The antibody Fv studied here covers a helix and its neighboring loops and strands on the hydroxymethylpyrimidine phosphate kinase ThiD from Bacillales, a surface that mixes nonpolar side chains with acidic ones. All structures and binding changes come from computation, with nothing measured in the lab.

Target sequence: MSLKKVLTIAGSDTSGGAGIQADLKTFQELGVYGMTALTTVVTMDPKNHWHHEVFPQPVELVEKQLETILSVGIDAMKTGMLGTVEIIELSARKIDEHKLDRVVIDCNGM

Starting antibody: VH: QVQLLESGAVLARPGTSVKISCKASGFRFGSSILHWVKQRPGQGLEWIGGNVALFGLYMYDPKFQGRVTITADTSTSTVFMELSSLRSEDTAVYYCARISVRDKDYWGQGTLVTVSS VL: DIQMTQSPSSLSASVGDRVTITCKASQDIGYYLSWYQQKPEKAPKSLIYYTNNLRDGVPSRFSGSGSGTDYTLTISSLQPEDFATYYCLQRFTLPLTFGGGTKVEIK

Predicted complex (target, then binder):
């Protein structure tokens, strides 16, 4: 059986407990080849009650990541935190253009 | 070419629900974000929520969470917004809109909802 | 949530005047700022997106500028059809948030 290739479009949780970090750990445990399109970086400020701060990536950079990954081909994908309205629009367009039908939406942050 | 056509004005009683529609044409319906915007008489614009039908993604301002439900019917290219437990402050014009950086914005004509006892 | 503070809330001006409207965001919004014009009983009309890009059909007397938290709409020579209410909108993150509006009236 060939190795399944899976995309996550999500943020980086610098704590490692969520985001692409959790997704990659889950993909590795399930024996699938995980690829990431990074939408945001999320930090927690230890000097302000671990307040989360979100740093979205430029939409052009997210697009370049998606074009790289989708050119390789994928078997399934999920979304997590998408960050900005423009990144949501980009993600929806790419799913539509590539006729992706194995899509799981797992973004509670939007 | 792009058109957003909303349903007609509604007169409703407090405590009831209203469901308004927005029929889209001239663009790829399922891959666009369709937004809902509220404007009370003589007041400014307020975002309610939106959706991406292809994703099954629905987004709401927390102020409206629990009373607003957005749904979509892709076979008719129509988005619906249902507002429950109506109050007098829900009297407003409700716009559907396609708001995009990459394309022109398109707005529906607005649906007046009047809540009166 | 990102708060948009728009000023002034209203102004009176004559045809030919230069009009300046400002919006201040509660955090950096990275140029994701649009301007809308609304006339009574009409839907908002988009004027400018991404800080300074005019929509097709918008007269060149309208211009936008700004960065970070501070953004400006300028009408270089006010015309009779420009008497309306103007709104800014940040599109950086959800929820989308509008400024409170600026009503431009005839003096």
């Amino acid at each position: 059986m060939s190795l399944k290739k899976v995309l996550t479009i999500a943020g980086s949780d610098t704590s490692g407990g969520a985001g692409i970090q959790a997704d990659l750990k889950t993909f590795q445990e399930l024996g699938v080849y995980g690829m990431t399109a990074l939408t945001t970086v999320v930090t927690m400020d230890p000097k302000n009650h671990w307040h989360h701060e979100v740093f979205p990536q430029p939409v052009e950079l997210v697009e370049k990541q998606l074009e790289t990954i989708l050119s390789v081909g994928i078997d399934a994908m999920k979304t997590g935190m998408l960050g900005t309205v423009e990144i949501i629009e980009l993600s929806a367009r790419k799913i539509d253009e590539h006729k992706l039908d194995r899509v799981v939406i797992d973004c509670n942050g939007m | 070419q792009v058109q957003l056509l909303e349903s007609g004005a509604v007169l409703a009683r407090p405590g009831t629900s209203v469901k308004i529609s927005c029929k889209a044409s001239g663009f790829r319906f399922g891959s666009s974000i369709l937004h809902w915007v509220k404007q009370r008489p003589g007041q400014g614009l307020e975002w309610i929520g939106g959706n991406v039908a292809l994703f099954g993604l629905y987004m709401y301002d927390p102020k409206f969470q629990g009373r607003v439900t957005i749904t979509a019917d892709t076979s008719t290219s129509t988005v619906f917004m249902e507002l429950s437990s109506l109050r007098s402050e829900d009297t407003a014009v409700y716009y559907c809109a396609r708001i995009s950086v990459r394309d022109k914005d398109y707005w529906g004509q607005g649906t007046l909802v009047t809540v009166s006892s | 949530d990102i708060q948009m503070t728009q000023s002034p809330s209203s102004l009176s001006a004559s045809v030919g005047d230069r009009v300046t409207i400002t919006c201040k965001a509660s955090q950096d919004i990275g140029y994701y700022l649009s301007w809308y014009q609304q006339k009574p009983e009409k839907a908002p009309k988009s004027l400018i997106y991404y800080t300074n890009n005019l929509r097709d059909g918008v007269p060149s007397r309208f211009s936008g500028s700004g960065s970070g938290t501070d953004y400006t709409l300028t009408i270089s020579s006010l015309q009779p059809e420009d008497f309306a209410t103007y709104y800014c909108l940040q599109r950086f993150t959800l929820p989308l948030t509008f400024g409170g509006g600026t009503k431009v009236e005839i003096k």

Antibody residues are marked HC (heavy chain) or LC (light chain) and numbered sequentially along each chain; unmarked residues are the target's. Initially, CDR-H1 and CDR-H2 cover the helix from I88 to D96, while CDR-H3 and the light chain meet it around V85, E86 and E89. Each variant is built on and compared with the baseline, the best design so far.

How does HC G56R with LC L94W look for binding? Promising: predicted binding improves. In CDR-H2, arginine brushes V104 and D106, where glycine had no steady contact. In CDR-L3, tryptophan trades leucine's packing on V85 and M110 for light contact with V85 and I88. A positive charge near D106 may help, but neither substitution is tested alone. Both enter the baseline.

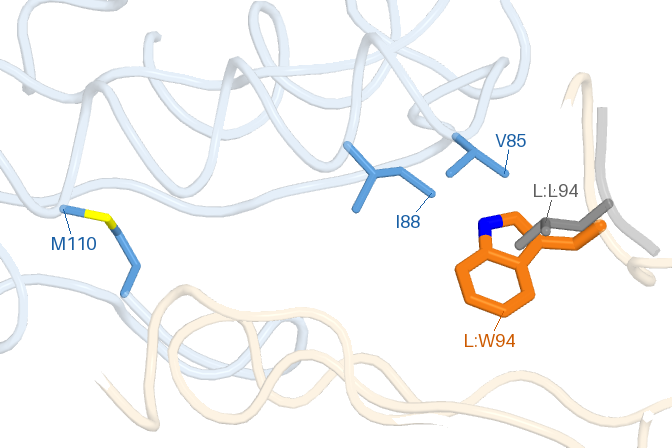
LC L94W beside the target's V85, I88 and M110, with the old side chain gray, the new one orange and target residues blue. The close-ups each come from a single predicted structure, whose polar contacts are dashed; some don't hold up in repeat predictions, and the text doesn't count them.

Does the variant with HC S31W and LC R91F hold on to the target more tightly? Seemingly not; its modelled grip loosens sharply. In CDR-H1, tryptophan keeps serine's contacts with A92 and D96, hydrogen bond included, but HC L54 loses D96. LC F91 gives up arginine's faint contact with E89. The bulky tryptophan may disturb its neighbors, though these modest shifts hardly explain so large a drop.

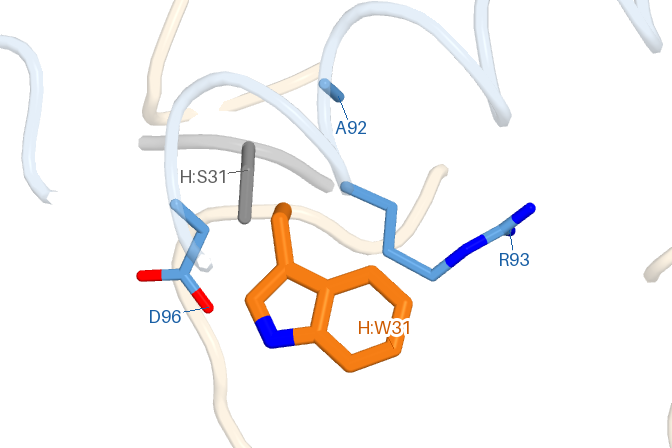
HC S31W with the target's A92, R93 and D96.

Is the variant with HC F55L, HC S100R and HC D105S going to bind worse? No, about equally, by prediction. Leucine retains A92 and I95 but loses the ring's reach to M77, T79, L82 and S91. In CDR-H3, arginine lies more fully against E89 than serine did, and HC position 105 has no steady contact either way. A loss and a gain may cancel. The baseline stays.

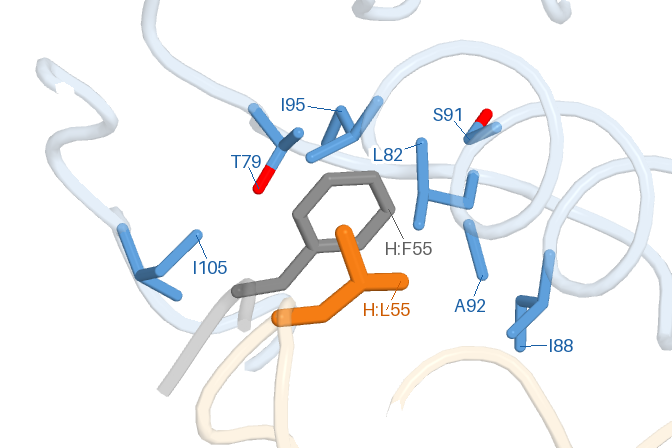
HC F55L among target residues including T79, L82, S91, A92 and I95.

Would HC S31L with HC I33L hurt how this binder sticks? Yes, it's predicted to hurt badly. The variant cannot be placed reliably, so its contacts are unknown. Leucine cannot form serine's side-chain hydrogen bond to D96, and it branches differently from the isoleucine that rested on I88 and E89. Either could spoil the fit of CDR-H1.

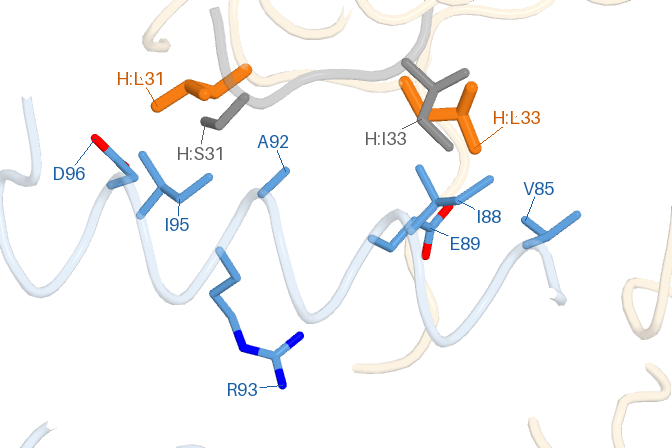
HC S31L and HC I33L near the target's I88, E89, A92 and D96.

What is the outlook for HC F55P with HC S100E? Poor; computed binding deteriorates. Proline touches I95, V103 and I105 in place of phenylalanine's broad patch, and HC L54 comes away from I95 and D96. Glutamate puts a negative charge beside E89. Both lost packing and repulsion are plausible causes.

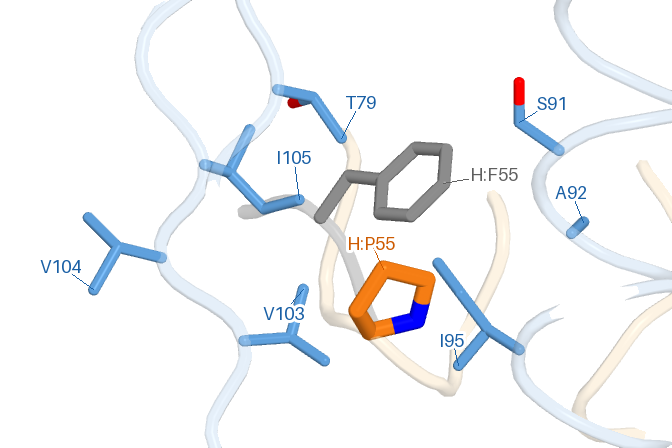
HC F55P near the target's T79, A92, I95, V103 and I105.

Does HC Y58R with LC T93V give a tighter hold? In the model, yes. HC position 58 has no steady target contact before or after. LC V93 exchanges threonine's hydrogen bond to the G83 backbone for packing on T84, and HC L54 gains A92. Better nonpolar contact may be responsible, though an indirect effect of the arginine is possible. Both are carried forward.

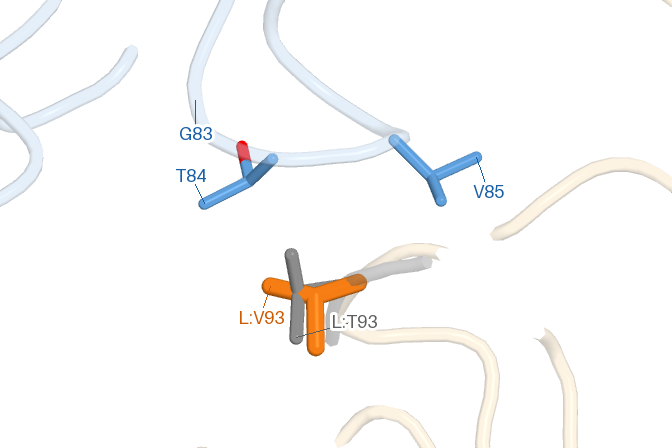
LC T93V beside the target's G83, T84 and V85.

Will HC S31D with HC L54P bind the target worse? Yes, far worse, the prediction says. Aspartate replaces a hydrogen bond to D96 with a like charge beside it. Proline keeps only A92 from leucine's spread over A92, I95, D96, D101 and V104. HC R28 and HC R56 lose contacts too, suggesting that both loops are unsettled despite some new packing on I88 and I9.

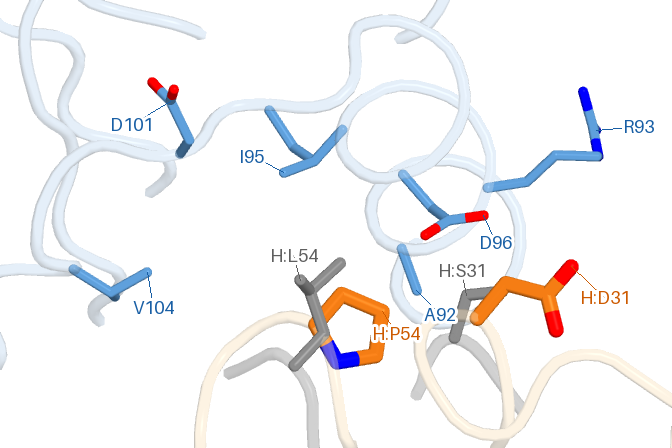
HC L54P and HC S31D near the target's A92, I95, D96, D101 and V104.

Would HC L54Y, HC R56Q and HC S100N harm binding? Yes, considerable harm is expected. Tyrosine hydrogen-bonds to D96 but abandons leucine's other partners. Glutamine loses arginine's contact with D106 and its bond to the V104 backbone, while asparagine touches E89 without the hydrogen bond that serine makes in this baseline. One new polar bond apparently cannot repay these losses.

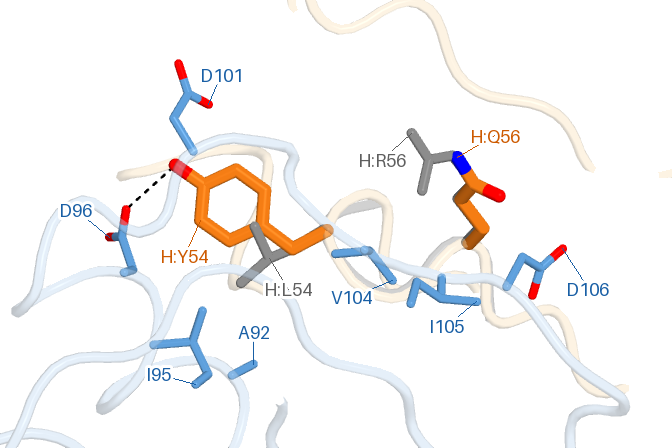
HC L54Y and HC R56Q near the target's I95, D96, V104 and D106.

How does HC S31T with HC R58K look? Poor; predicted binding falls steeply, conservative as both substitutions are. Threonine still touches A92 and D96 but loses the hydrogen bond, and lysine, like arginine, has no steady partner. HC L54 loses D96 and HC R56 loses D106. The extra methyl group may be enough to misalign this region, although the lysine could contribute.

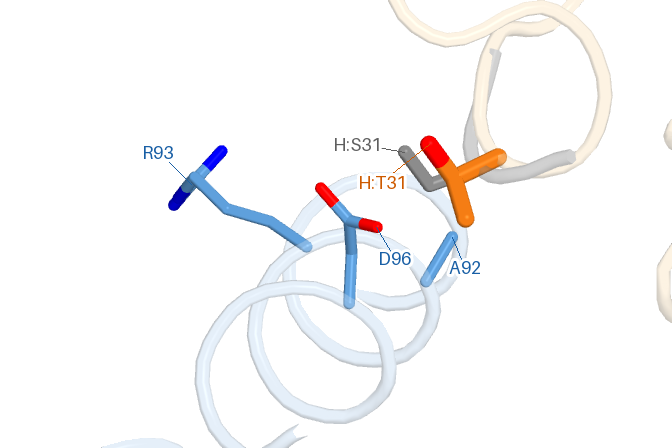
HC S31T with the target's A92, R93 and D96.

Does the variant with HC S100R, LC R91V and LC F92Y grip more tightly? Seemingly yes, as modelled. HC R100 lies against E89 in place of serine's hydrogen bond, bringing a complementary charge. LC V91 only grazes V85, as arginine did, and LC Y92 preserves phenylalanine's packing on T84 and backbone hydrogen bond with V85. The contacts change too little to identify the cause. All three join the baseline.

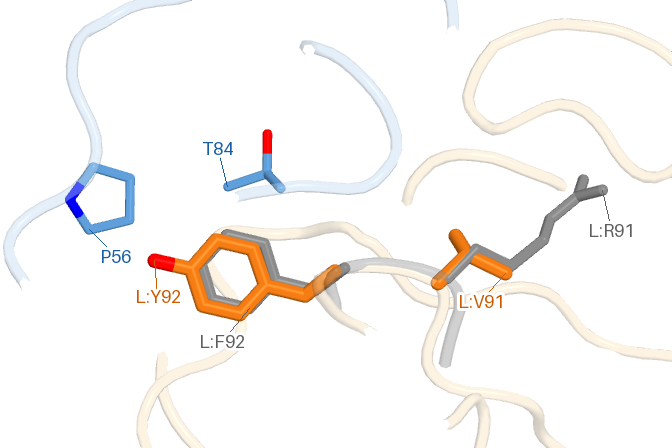
LC F92Y and LC R91V with the target's P56 and T84.

Is HC I33T with HC V101F going to bind worse? Yes, much worse, by computation. The smaller, polar threonine barely reaches I88 and E89. In CDR-H3, phenylalanine keeps V85 and E86 but loses valine's packing and backbone hydrogen bond with E89. HC R100 gains a salt bridge to E89, evidently too little to offset the poorer fit.

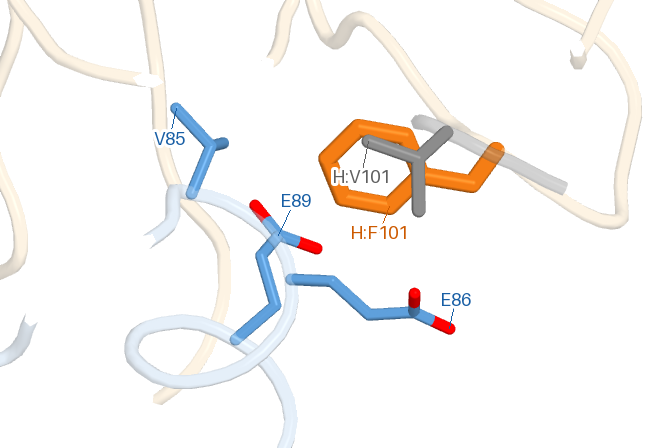
HC V101F against the target's V85, E86 and E89.

Would HC I33L, LC Y92R and LC L96P hurt binding? Yes, a large loss is predicted. Leucine actually adds V85 and a backbone hydrogen bond to E89. However, LC R92 loses tyrosine's backbone bond with V85 and only skims T84, while LC P96 loses a faint contact with V85. HC S31 also loses its bond to D96. Despite gains elsewhere, the altered CDR-L3 may shift how the whole antibody sits.

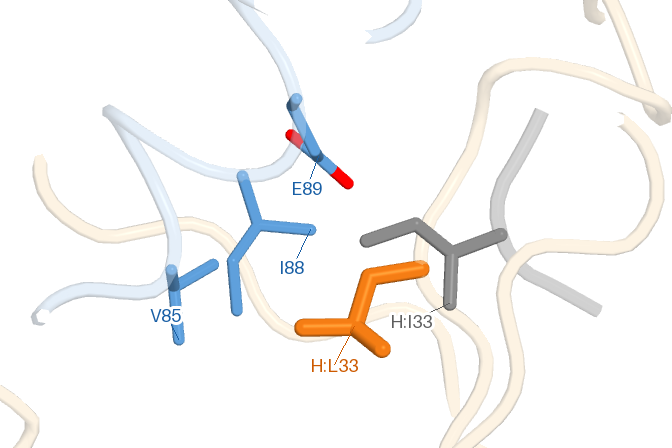
HC I33L against the target's V85, I88 and E89.

How do HC S31N, LC Y92V and LC L96R look together? Poor; expected binding drops sharply, and no trustworthy bound arrangement emerges. The substitutions enlarge the residue beside D96, remove the ring on T84 and put a charge near the nonpolar V85. Any of these might matter, but contacts cannot settle it.

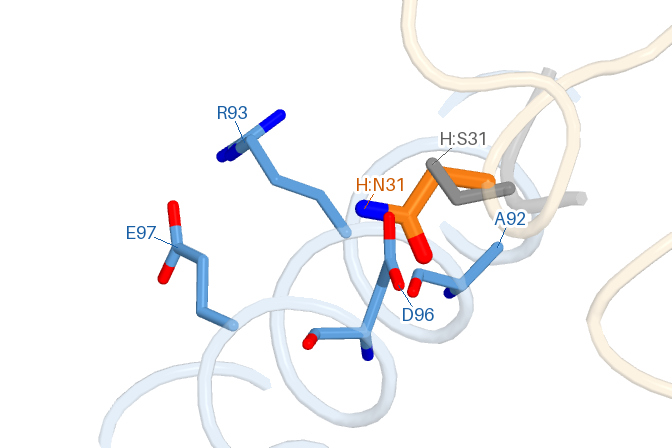
HC S31N, laid onto the baseline's pose, near the target's A92, R93, D96 and E97.

Does HC R28Q with LC L96V hold on more tightly? Seemingly not; its predicted grip stays similar. In CDR-H1, glutamine gives up arginine's salt bridge and barely reaches D96, while valine grazes V85 much as leucine did. That salt bridge appears dispensable, perhaps because water competes for it. The baseline is unchanged.

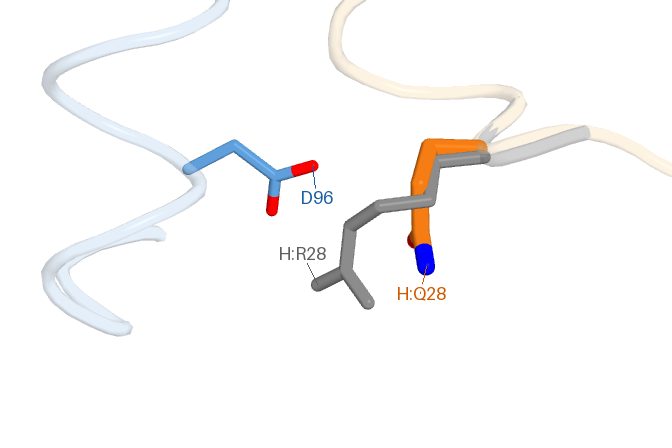
HC R28Q beside the target's D96.

Will HC L54Q, HC R102G and LC Y32N bind worse? Yes, far worse in the model. Glutamine keeps only I95 among leucine's partners. Glycine removes CDR-H3's salt bridge to E86, and asparagine in CDR-L1 loses tyrosine's hydrogen bond to that same residue. HC V101 also slips off V85 and E89. Weakening both ends of the interface together probably explains the drop.

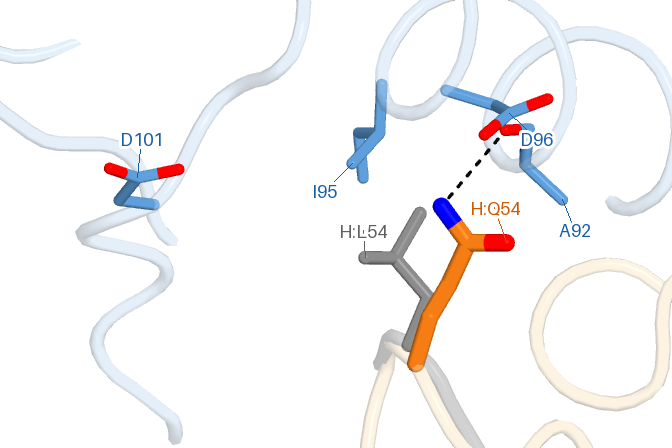
HC L54Q near the target's A92, I95, D96 and D101.

The best design overall carries HC G56R, HC Y58R, HC S100R, LC R91V, LC F92Y, LC T93V and LC L94W. It is predicted to bind far better than the starting antibody, with a confidently modelled interface.

Final sequence: VH: QVQLLESGAVLARPGTSVKISCKASGFRFGSSILHWVKQRPGQGLEWIGGNVALFRLRMYDPKFQGRVTITADTSTSTVFMELSSLRSEDTAVYYCARIRVRDKDYWGQGTLVTVSS VL: DIQMTQSPSSLSASVGDRVTITCKASQDIGYYLSWYQQKPEKAPKSLIYYTNNLRDGVPSRFSGSGSGTDYTLTISSLQPEDFATYYCLQVYVWPLTFGGGTKVEIK

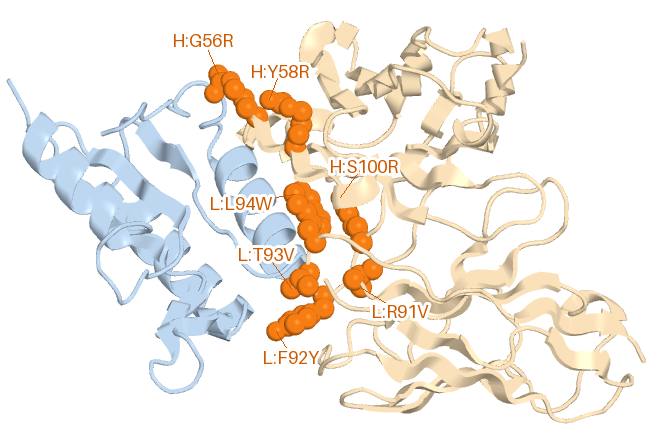
The final complex, with the target pale blue, the antibody pale orange and side chains that differ from the start as orange spheres.

So what does this target want from a binder? Since substitutions always come in groups, each preference is an inference. The predictions favor nonpolar cover along the helix: HC I33 on I88, HC V101 on V85 and E89, HC L54 on A92 and I95, and HC F55 reaching toward M77, T79 and L82, although leucine there is tolerated in one combination. In CDR-L3, they favor an aromatic LC residue 92 and valine at LC 93 against T84, with LC W94 on I88.

The target's acidic residues suit hydrogen-bond donors and positive charges: the small HC S31 at D96, HC R100 at E89, and HC R102 with LC Y32 at E86. The salt bridge from HC R28 seems optional. The predictions argue against acidic side chains facing D96 or E89, proline at HC 54 or 55, polar replacements for HC I33 or HC L54, and anything larger than serine at HC 31.